User: I have two sequences and want to learn what makes one bind the other better.
The target, a peptidase inhibitor family I36 protein: MKALLRTAGIVTIASASVLTGVTAAQAAPACSTARVCLYDNYWFTGTQRTYNWVASYVGDAANDKASSIVIGPAANVQSPYVYLYRDLNYSGHAVIFRGGNAVNDLRGVSMYAGVNWDDEISSIWG
The starting binder, a 93-residue minibinder: MKELEFLKEALKLASNITKREDGIFVRYRFTIKADEIRKIRKKYGLKIKEIQKTKDGNVVEVLEADEDGKTNIVYEINKKTGKAEAEFLIKKQ

A model of the two together, with the target as the first chain:
């Protein structure tokens, strides 16, 4: 067995490029037309889950975990807007995004005074 | 409610009006002069929650919604034409 870890330069170089990508102003990753892509960490990292523009519940695994999002392009829909709801079944406070928008950090999106949208998304209407 | 009064007055001045049932919601879409929809918003005391800008340079005004999500109002203003494309989403129940 070759000790690849003992060939110091090669493995280290590959690892360093990932850290550099995090600090750059990056374009949001693609999200499919008429879909919403939820990420459970900031800057489009962590577990991605993809939904239609209509989802009565994002599921226990994604509920209250989204920290960044990408809204896919609008197509074959009657409206360019998607509505993200705090509560199940399209209820409670909503935030509205146009298709093609992305939010790298939901802490920057106000729901009401002192409360942001980080870890709050539960349902989707569009 | 003030959101419904907003809608009634806006529709009197609007063109290209569509009303469609969309699941548990009714969705109105219409075209209206930007200065008219802004005036009606102010008349009924509806506050702007967020202003967004599109890639084409249009201005999106997202209005503050009620806590139960019964109504949502958004309109996109094209500064070149002076017209707004508006959407009013309301729960049926």
What does the site look like?

Advisor: The target offers an aromatic, mostly polar-edged surface. Strand residues Tyr81, Tyr83, Tyr85, Ile96, Phe97, Arg98, Asn101 and Trp125 form its core, and loops around Ser79, Tyr90, Gly92 and Met111 frame it. The binder answers mainly with its β-strands. In the starting model, binder Phe25 lies against target Tyr90 and Trp125, binder Glu76 pairs with target Arg98, and binder Glu87 hydrogen-bonds to target Ser79 and Tyr83. Both the structures and the verdicts here are computed; no laboratory binding measurement backs them.

User: Start with strand 6 of the binder. Does Glu87→Ile weaken or strengthen predicted binding to the target?

Advisor: It weakens it, by a large predicted margin. Glu87 hydrogen-bonds to target Ser79 and Tyr83 and rests on Tyr81. Isoleucine cannot hydrogen-bond through its side chain, which probably leaves those polar groups unsatisfied. The model finds no reliable placement for the variant, so its new contacts are unknown. The starting design remains the running best.

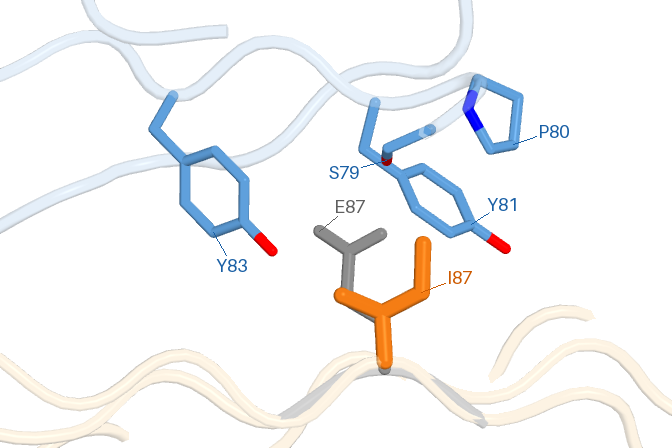
Glu87→Ile with the old side chain in gray, the new one in orange, and target Ser79, Pro80, Tyr81 and Tyr83 in blue. Here and below, any dashes link polar atoms that lie close in one sampled model; the text counts only contacts that most of the models share.

User: Next, determine whether the Arg29→Glu/Lys49→Leu/Leu89→Phe/Lys91→Arg variant retains, exceeds or falls short of the predicted binding of the running best.

Advisor: It falls short, so the prediction leaves the running best unchanged. Lys49, on strand 3, hydrogen-bonds to the backbone of target Ser110 and Met111, and Lys91, on strand 6, to the backbone of Tyr90. Leu89 sits against Tyr83, while Arg29 only grazes the stretch from Gln78 to Tyr81. Leucine at 49 cannot make the lysine's hydrogen bonds, which may contribute, but four replacements arrive together and the variant's pose is unreliable. No single one can be blamed.

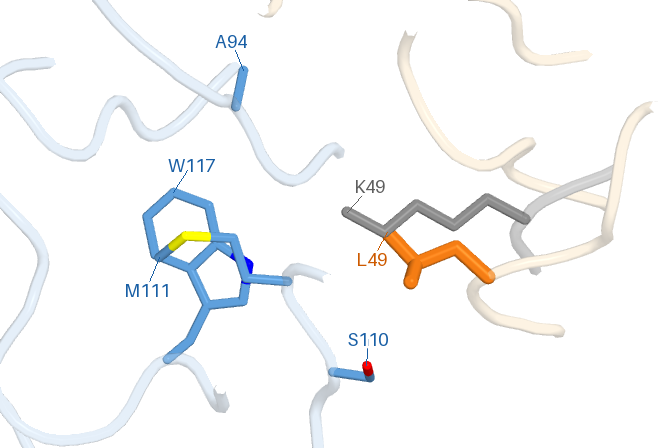
Lys49→Leu, shown with target Ala94, Ser110, Met111 and Trp117.

User: Now a loop position. Is this a worse binder after Gly69→Asn than the running best is?

Advisor: No, it is predicted to bind better, and it becomes the running best. Gly69 has no side chain and hardly meets target Gly92; Asn69 rests against it. The added polar side chain plausibly fills space at this loop. The pose also shifts: Lys49 now hydrogen-bonds to the backbone of target Ala94 instead of Ser110, and Glu67 leaves His93. The gain may therefore not be purely local.

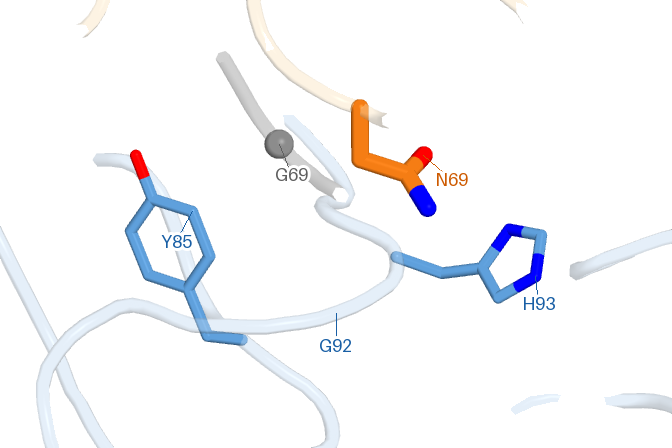
Gly69→Asn, shown with target Tyr85, Gly92 and His93.

User: Could Lys53→Glu, on strand 3, boost the binder's predicted affinity for the target?

Advisor: No, predicted binding stays about level, and the running best keeps Lys53. Neither the lysine nor the glutamate has a lasting contact with the target, which probably explains why even a charge reversal matters little here. Lys49 does lose its hydrogen bond to the Ala94 backbone, without a visible penalty.

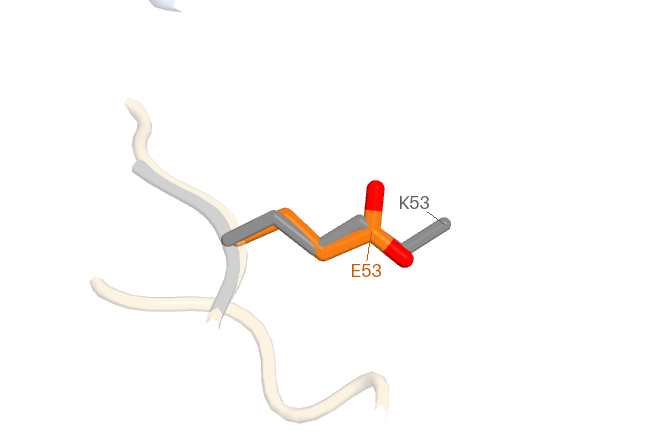
Lys53→Glu, where no target residue is close enough to be drawn.

User: Would you be able to tell me whether Arg29→Gln, on strand 2, damages the predicted interface?

Advisor: Binding likely holds; the prediction is about the same, and Arg29 stays in the running best. In the current pose Arg29 hydrogen-bonds to the backbone of target Gln78 and lies along Gln78 and Ser79. Glutamine is shorter and uncharged but keeps the backbone hydrogen bond, which may be what counts. Nearby, Arg20 picks up contact with Gln78, while Glu76 loses its hydrogen bond to Tyr81.

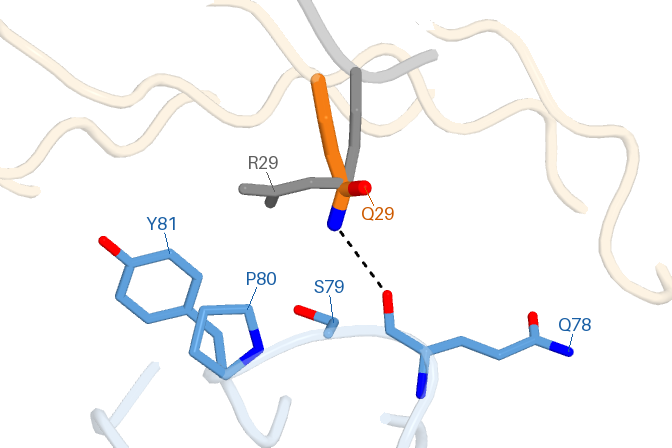
Arg29→Gln, shown with target Gln78, Ser79, Pro80 and Tyr81.

User: Before I put Arg29→Ser on the order sheet, tell me: does it hurt predicted binding?

Advisor: Yes, predicted binding suffers, and the running best stands. Serine reaches nothing on the target consistently, so the hydrogen bond to the Gln78 backbone disappears along with the packing. Its short side chain is the likely reason. The Glu76–Tyr81 hydrogen bond is lost here too, but it is also lost with glutamine at 29, so it doesn't explain the difference between the two steps.

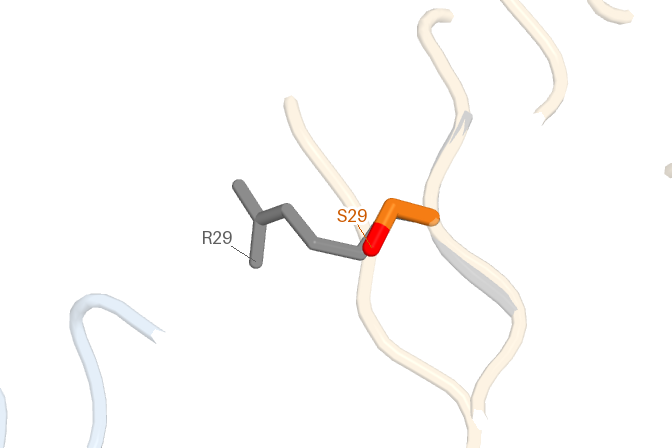
Arg29→Ser, where no target residue is close enough to be drawn.

User: Does Arg27→Glu/Gln52→Trp/Glu76→Leu/Lys91→Met weaken or strengthen predicted binding?

Advisor: It weakens it greatly, according to the prediction, and nothing is carried forward. Gln52 hydrogen-bonds to the backbone of target Ile96 and to Asn101. Glu76, on strand 5, bonds to Tyr81 and forms a salt bridge with Arg98. Lys91 holds the Tyr90 backbone, and Arg27 lies on Ser79. Three of these polar side chains become hydrophobic or largely so, and losing their hydrogen bonds is a plausible cause. The model cannot place the variant dependably, and the step doesn't separate the four effects.

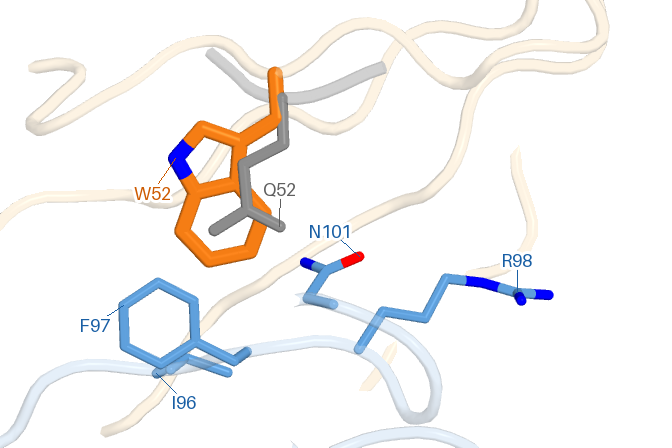
Gln52→Trp, shown with target Ile96, Phe97, Arg98 and Asn101.

User: Determine whether the Asp22→Tyr/Phe25→Trp/Asn72→Tyr/Glu76→Val variant retains, exceeds or falls short of the running best's predicted binding.

Advisor: It falls far short in the prediction, so the running best is unchanged. Asp22 and Phe25 both touch target Trp125, and Phe25 also covers Tyr90. Asn72 sits between Tyr83 and Ile96, and Glu76 pairs with Arg98. Valine has no charge to offer that arginine, and three bulkier aromatic rings may crowd the surface. With no trustworthy pose, the shares remain unknown.

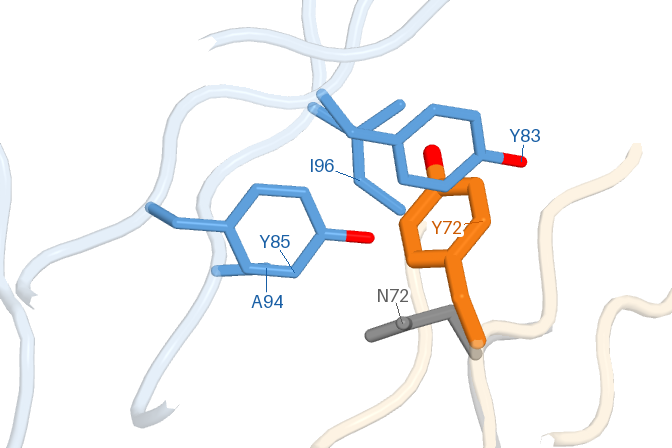
Asn72→Tyr, shown with target Tyr83, Tyr85, Ala94 and Ile96.

User: Is this a worse binder after Phe25→Leu/Lys49→Arg/Asn69→Pro/Leu89→Phe than the running best is?

Advisor: Yes, it is predicted to bind much worse, and none of the four is kept. Phe25 stacks its bulk on target Tyr90 and Trp125, Lys49 reaches the Ala94 backbone and Met111, Asn69 rests on Gly92, and Leu89 covers Tyr83. Leucine gives up an aromatic ring and proline gives up asparagine's polar group, so either could matter. The model offers no dependable pose to decide between them.

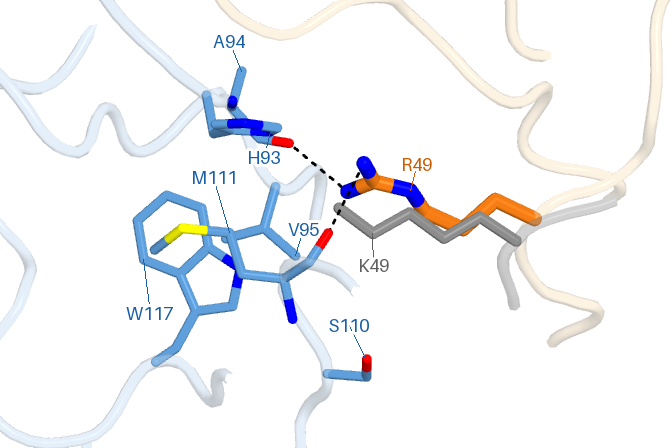
Lys49→Arg, shown with target His93, Ala94, Val95, Ser110, Met111 and Trp117.

User: Back to strand 6: could Glu87→His boost the predicted affinity?

Advisor: No, it likely reduces binding by a wide margin, and Glu87 stays. Histidine still touches target Pro80 and Tyr81, but the glutamate's hydrogen bonds to Ser79 and Tyr83 are gone. Contact alone apparently doesn't replace the acid's polar role, which fits the isoleucine result at this position. The pose moves as well, costing Arg27 its contact with Ser79 and Gln52 its hydrogen bond to Asn101.

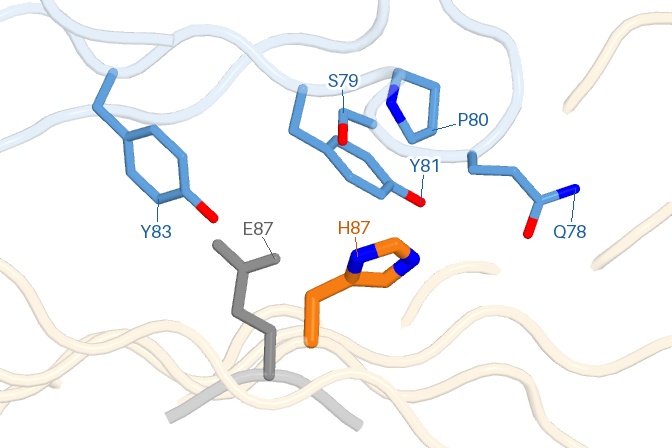
Glu87→His, shown with target Gln78, Ser79, Pro80, Tyr81 and Tyr83.

User: Would you be able to tell me whether Arg29→Glu/Lys49→Trp/Val62→Phe/Val74→Ala damages the predicted interface?

Advisor: Yes, binding likely suffers, and the predicted loss is large. The running best stays put. Val62 on strand 4 sits against target Ile96, and Val74 on strand 5 against Tyr81; phenylalanine enlarges the first while alanine trims the second. Meanwhile Arg29 and Lys49 lose side chains that hydrogen-bond to the target's backbone. A mismatch of size and polarity is a fair guess, but the pose is unreliable and the replacements are not isolated.

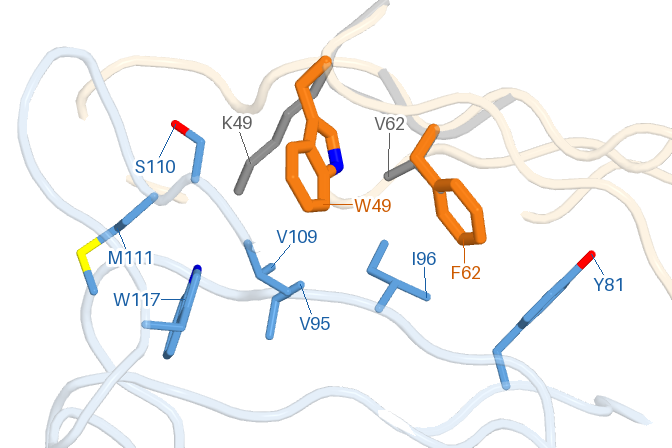
Lys49→Trp/Val62→Phe, shown with target Tyr81, Val95, Ile96, Val109, Ser110, Met111 and Trp117.

User: Before I put Phe25→Gly/Val62→Thr/Tyr75→Phe/Glu76→Asp on the order sheet, tell me: does it hurt predicted binding?

Advisor: Yes, predicted binding suffers badly, and the running best is untouched. Glycine removes the whole ring that Phe25 lays on target Tyr90 and Trp125, a likely contributor. Threonine makes the surface facing Ile96 more polar, and aspartate keeps Glu76's charge on a shorter side chain. Tyr75 only brushes Tyr81 to begin with. Again there is no confident model of the variant, so the damage cannot be divided up.

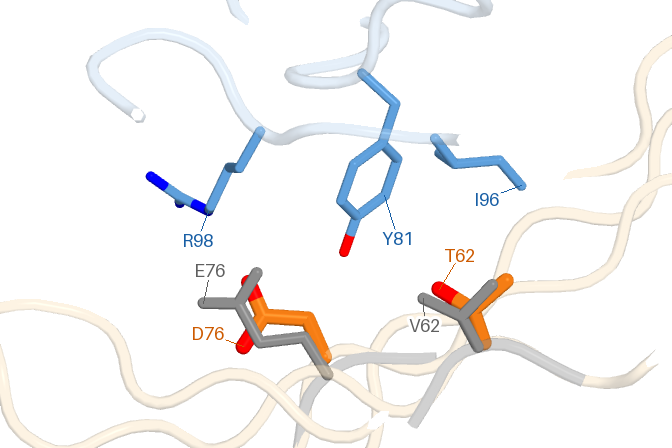
Glu76→Asp/Val62→Thr, shown with target Tyr81, Ile96 and Arg98.

User: Then Glu76 by itself. Does Glu76→Lys weaken or strengthen predicted binding?

Advisor: It weakens it sharply, by prediction, and Glu76 remains in the running best. This time the position is isolated. Glutamate forms a salt bridge with target Arg98 and a hydrogen bond to Tyr81; lysine puts a positive charge where the target already has one. Repulsion in place of attraction is the natural inference, although the variant's own pose is not resolved.

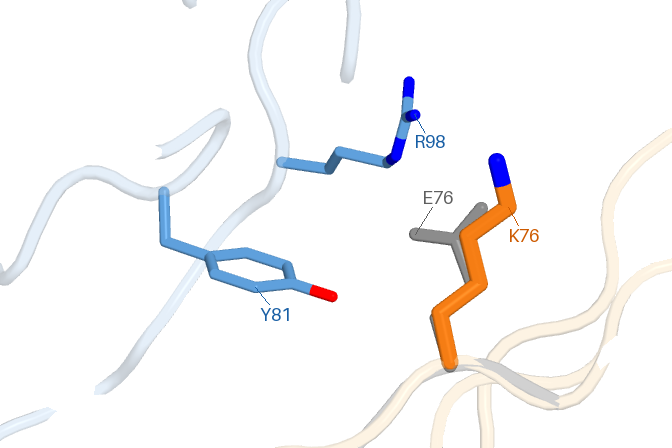
Glu76→Lys, shown with target Tyr81 and Arg98.

User: Determine whether the Gln52→Phe variant retains, exceeds or falls short of the running best's predicted binding.

Advisor: It exceeds it in the prediction and becomes the running best. That is not obvious from what is lost: Gln52's hydrogen bonds to the Ile96 backbone and Asn101. In exchange, Phe52 packs against target Arg6 and Arg98, and neighboring Glu50 gains a salt bridge with Arg6. Lys49 returns to the Ser110 backbone. The larger aromatic surface and the new charge pair may together outweigh the lost hydrogen bonds.

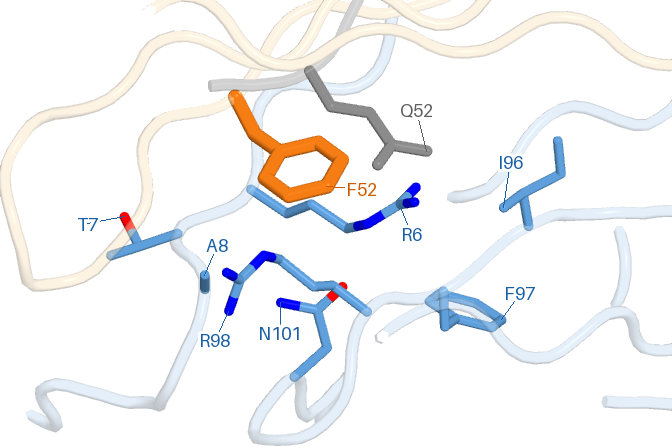
Gln52→Phe, shown with target Arg6, Thr7, Ala8, Ile96, Phe97, Arg98 and Asn101.

User: Is this a worse binder after Arg27→Glu/Glu50→Asn/Phe52→Gln/Lys53→Glu than the running best is?

Advisor: No, it is predicted to bind better, and all four replacements carry forward. Position 52 is glutamine again: it hydrogen-bonds to the backbone of target Ile96 and Arg98 and to Asn101, and touches Phe97. Phe52's packing and Glu50's salt bridge with Arg6 go. Glu27 and Asn50 make only light contact, as does Glu53 with Asn101. The pose shifts, moving Arg29 onto Pro80 and giving Lys49 the Met111 backbone as well. The restored hydrogen bonds may help, but the step credits no single replacement.

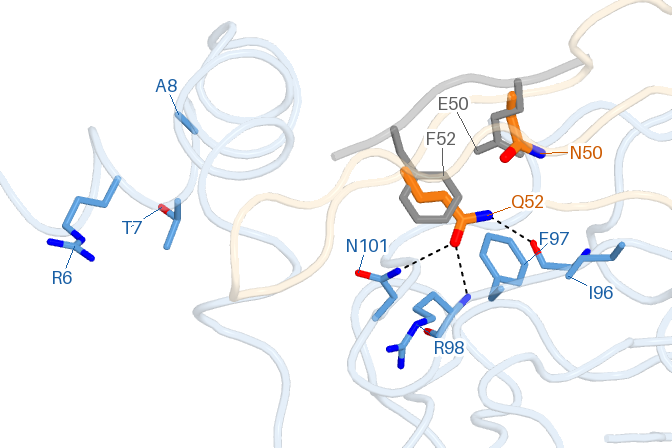
Phe52→Gln/Glu50→Asn, shown with target Arg6, Thr7, Ala8, Ile96, Phe97, Arg98 and Asn101.

User: Could Ala65→Asn, in a loop, boost the predicted affinity?

Advisor: No, it likely reduces binding, and Ala65 stays. Alanine has no steady contact with the target, and asparagine merely skims Ala94. Elsewhere, Lys49 loses its hydrogen bonds to the Ser110 and Met111 backbone, and Asn69 leaves Gly92. The larger side chain may disturb its surroundings, though the contacts don't show how.

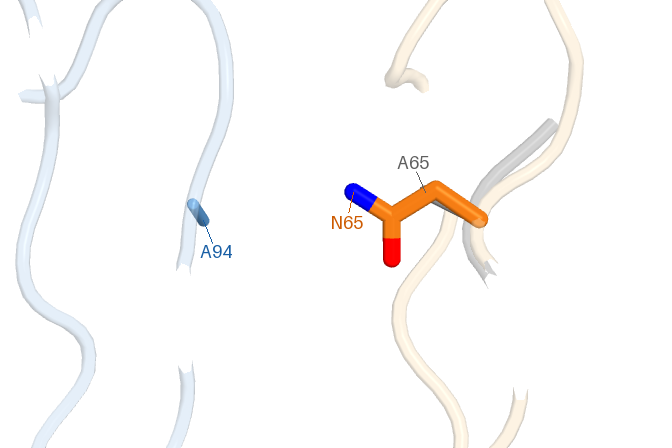
Ala65→Asn, shown with target Ala94.

User: Would you be able to tell me whether Arg20→Glu, on strand 1, damages the predicted interface?

Advisor: Yes, binding likely suffers, with a large predicted drop, so the running best keeps Arg20. Arginine lies against target Gln78; glutamate, shorter and oppositely charged, holds nothing there. The pose shifts too: Arg29 leaves Pro80, Lys49 loses the Ser110 backbone, and Glu87 loses Ser79. Reduced reach is one plausible trigger, but the contacts don't establish the order of events.

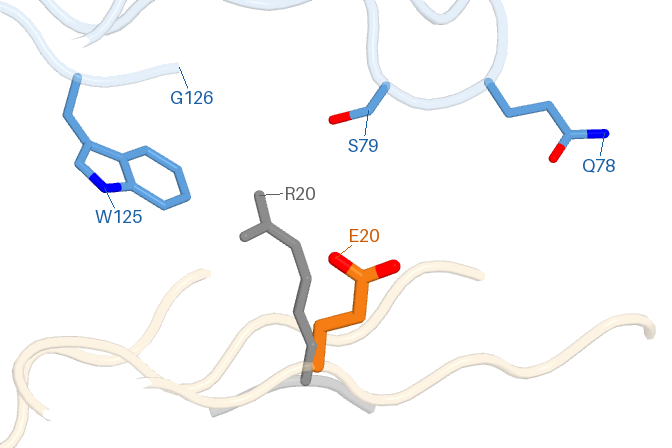
Arg20→Glu, shown with target Gln78, Ser79, Trp125 and Gly126.

User: So which design comes out on top?

Advisor: The running best after the Arg27→Glu/Glu50→Asn/Phe52→Gln/Lys53→Glu step, which is predicted to bind far better than the start. It differs from the starting binder by Asn69, Glu27, Asn50 and Glu53; position 52 is back to its original glutamine.
The final design: MKELEFLKEALKLASNITKREDGIFVEYRFTIKADEIRKIRKKYGLKIKNIQETKDGNVVEVLEADEDNKTNIVYEINKKTGKAEAEFLIKKQ

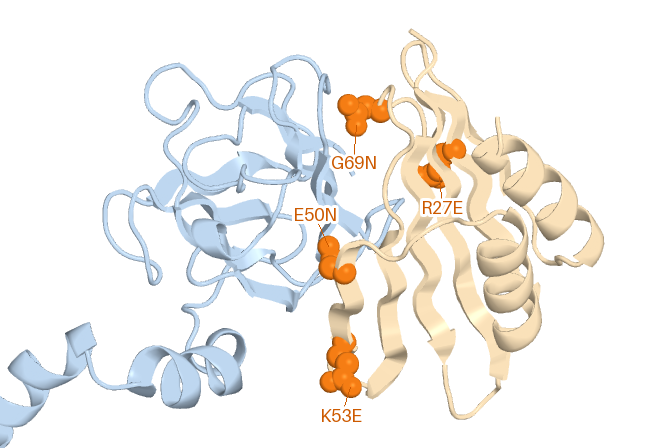
The whole final complex, with the target in pale blue, the binder in pale orange, and the side chains that differ from the start as orange spheres.

User: What does this target want from a binder, then?

Advisor: The predictions most clearly favor acids at two binder positions. Glu87 serves target Ser79 and Tyr83, and both isoleucine and histidine fail there. Glu76 serves Arg98 and Tyr81; lysine fails alone, while leucine, valine and aspartate appear only in losing combinations. At the Gln78 edge, arginine suits position 20. Position 29 accepts arginine or glutamine but not serine, so reach and hydrogen bonding seem to matter there.

Asparagine at 69 is favored over glycine beside Gly92, and small Ala65 over asparagine. Position 52 is more open: phenylalanine improves one background, yet glutamine returns in the stronger combination, bonding near Ile96, Arg98 and Asn101.

Other advice is more tentative. Keeping Phe25 on Tyr90 and Trp125, Val62 on Ile96, Val74 on Tyr81, and Lys49 and Lys91 on the target's backbone is sensible, but their replacements are tested only in groups. Lys53→Glu is neutral alone, and Arg27→Glu appears in both a losing and a winning group. What the predictions advise against most is reversing charge at 76 or 20, removing the acid at 87, or shortening 29 to serine.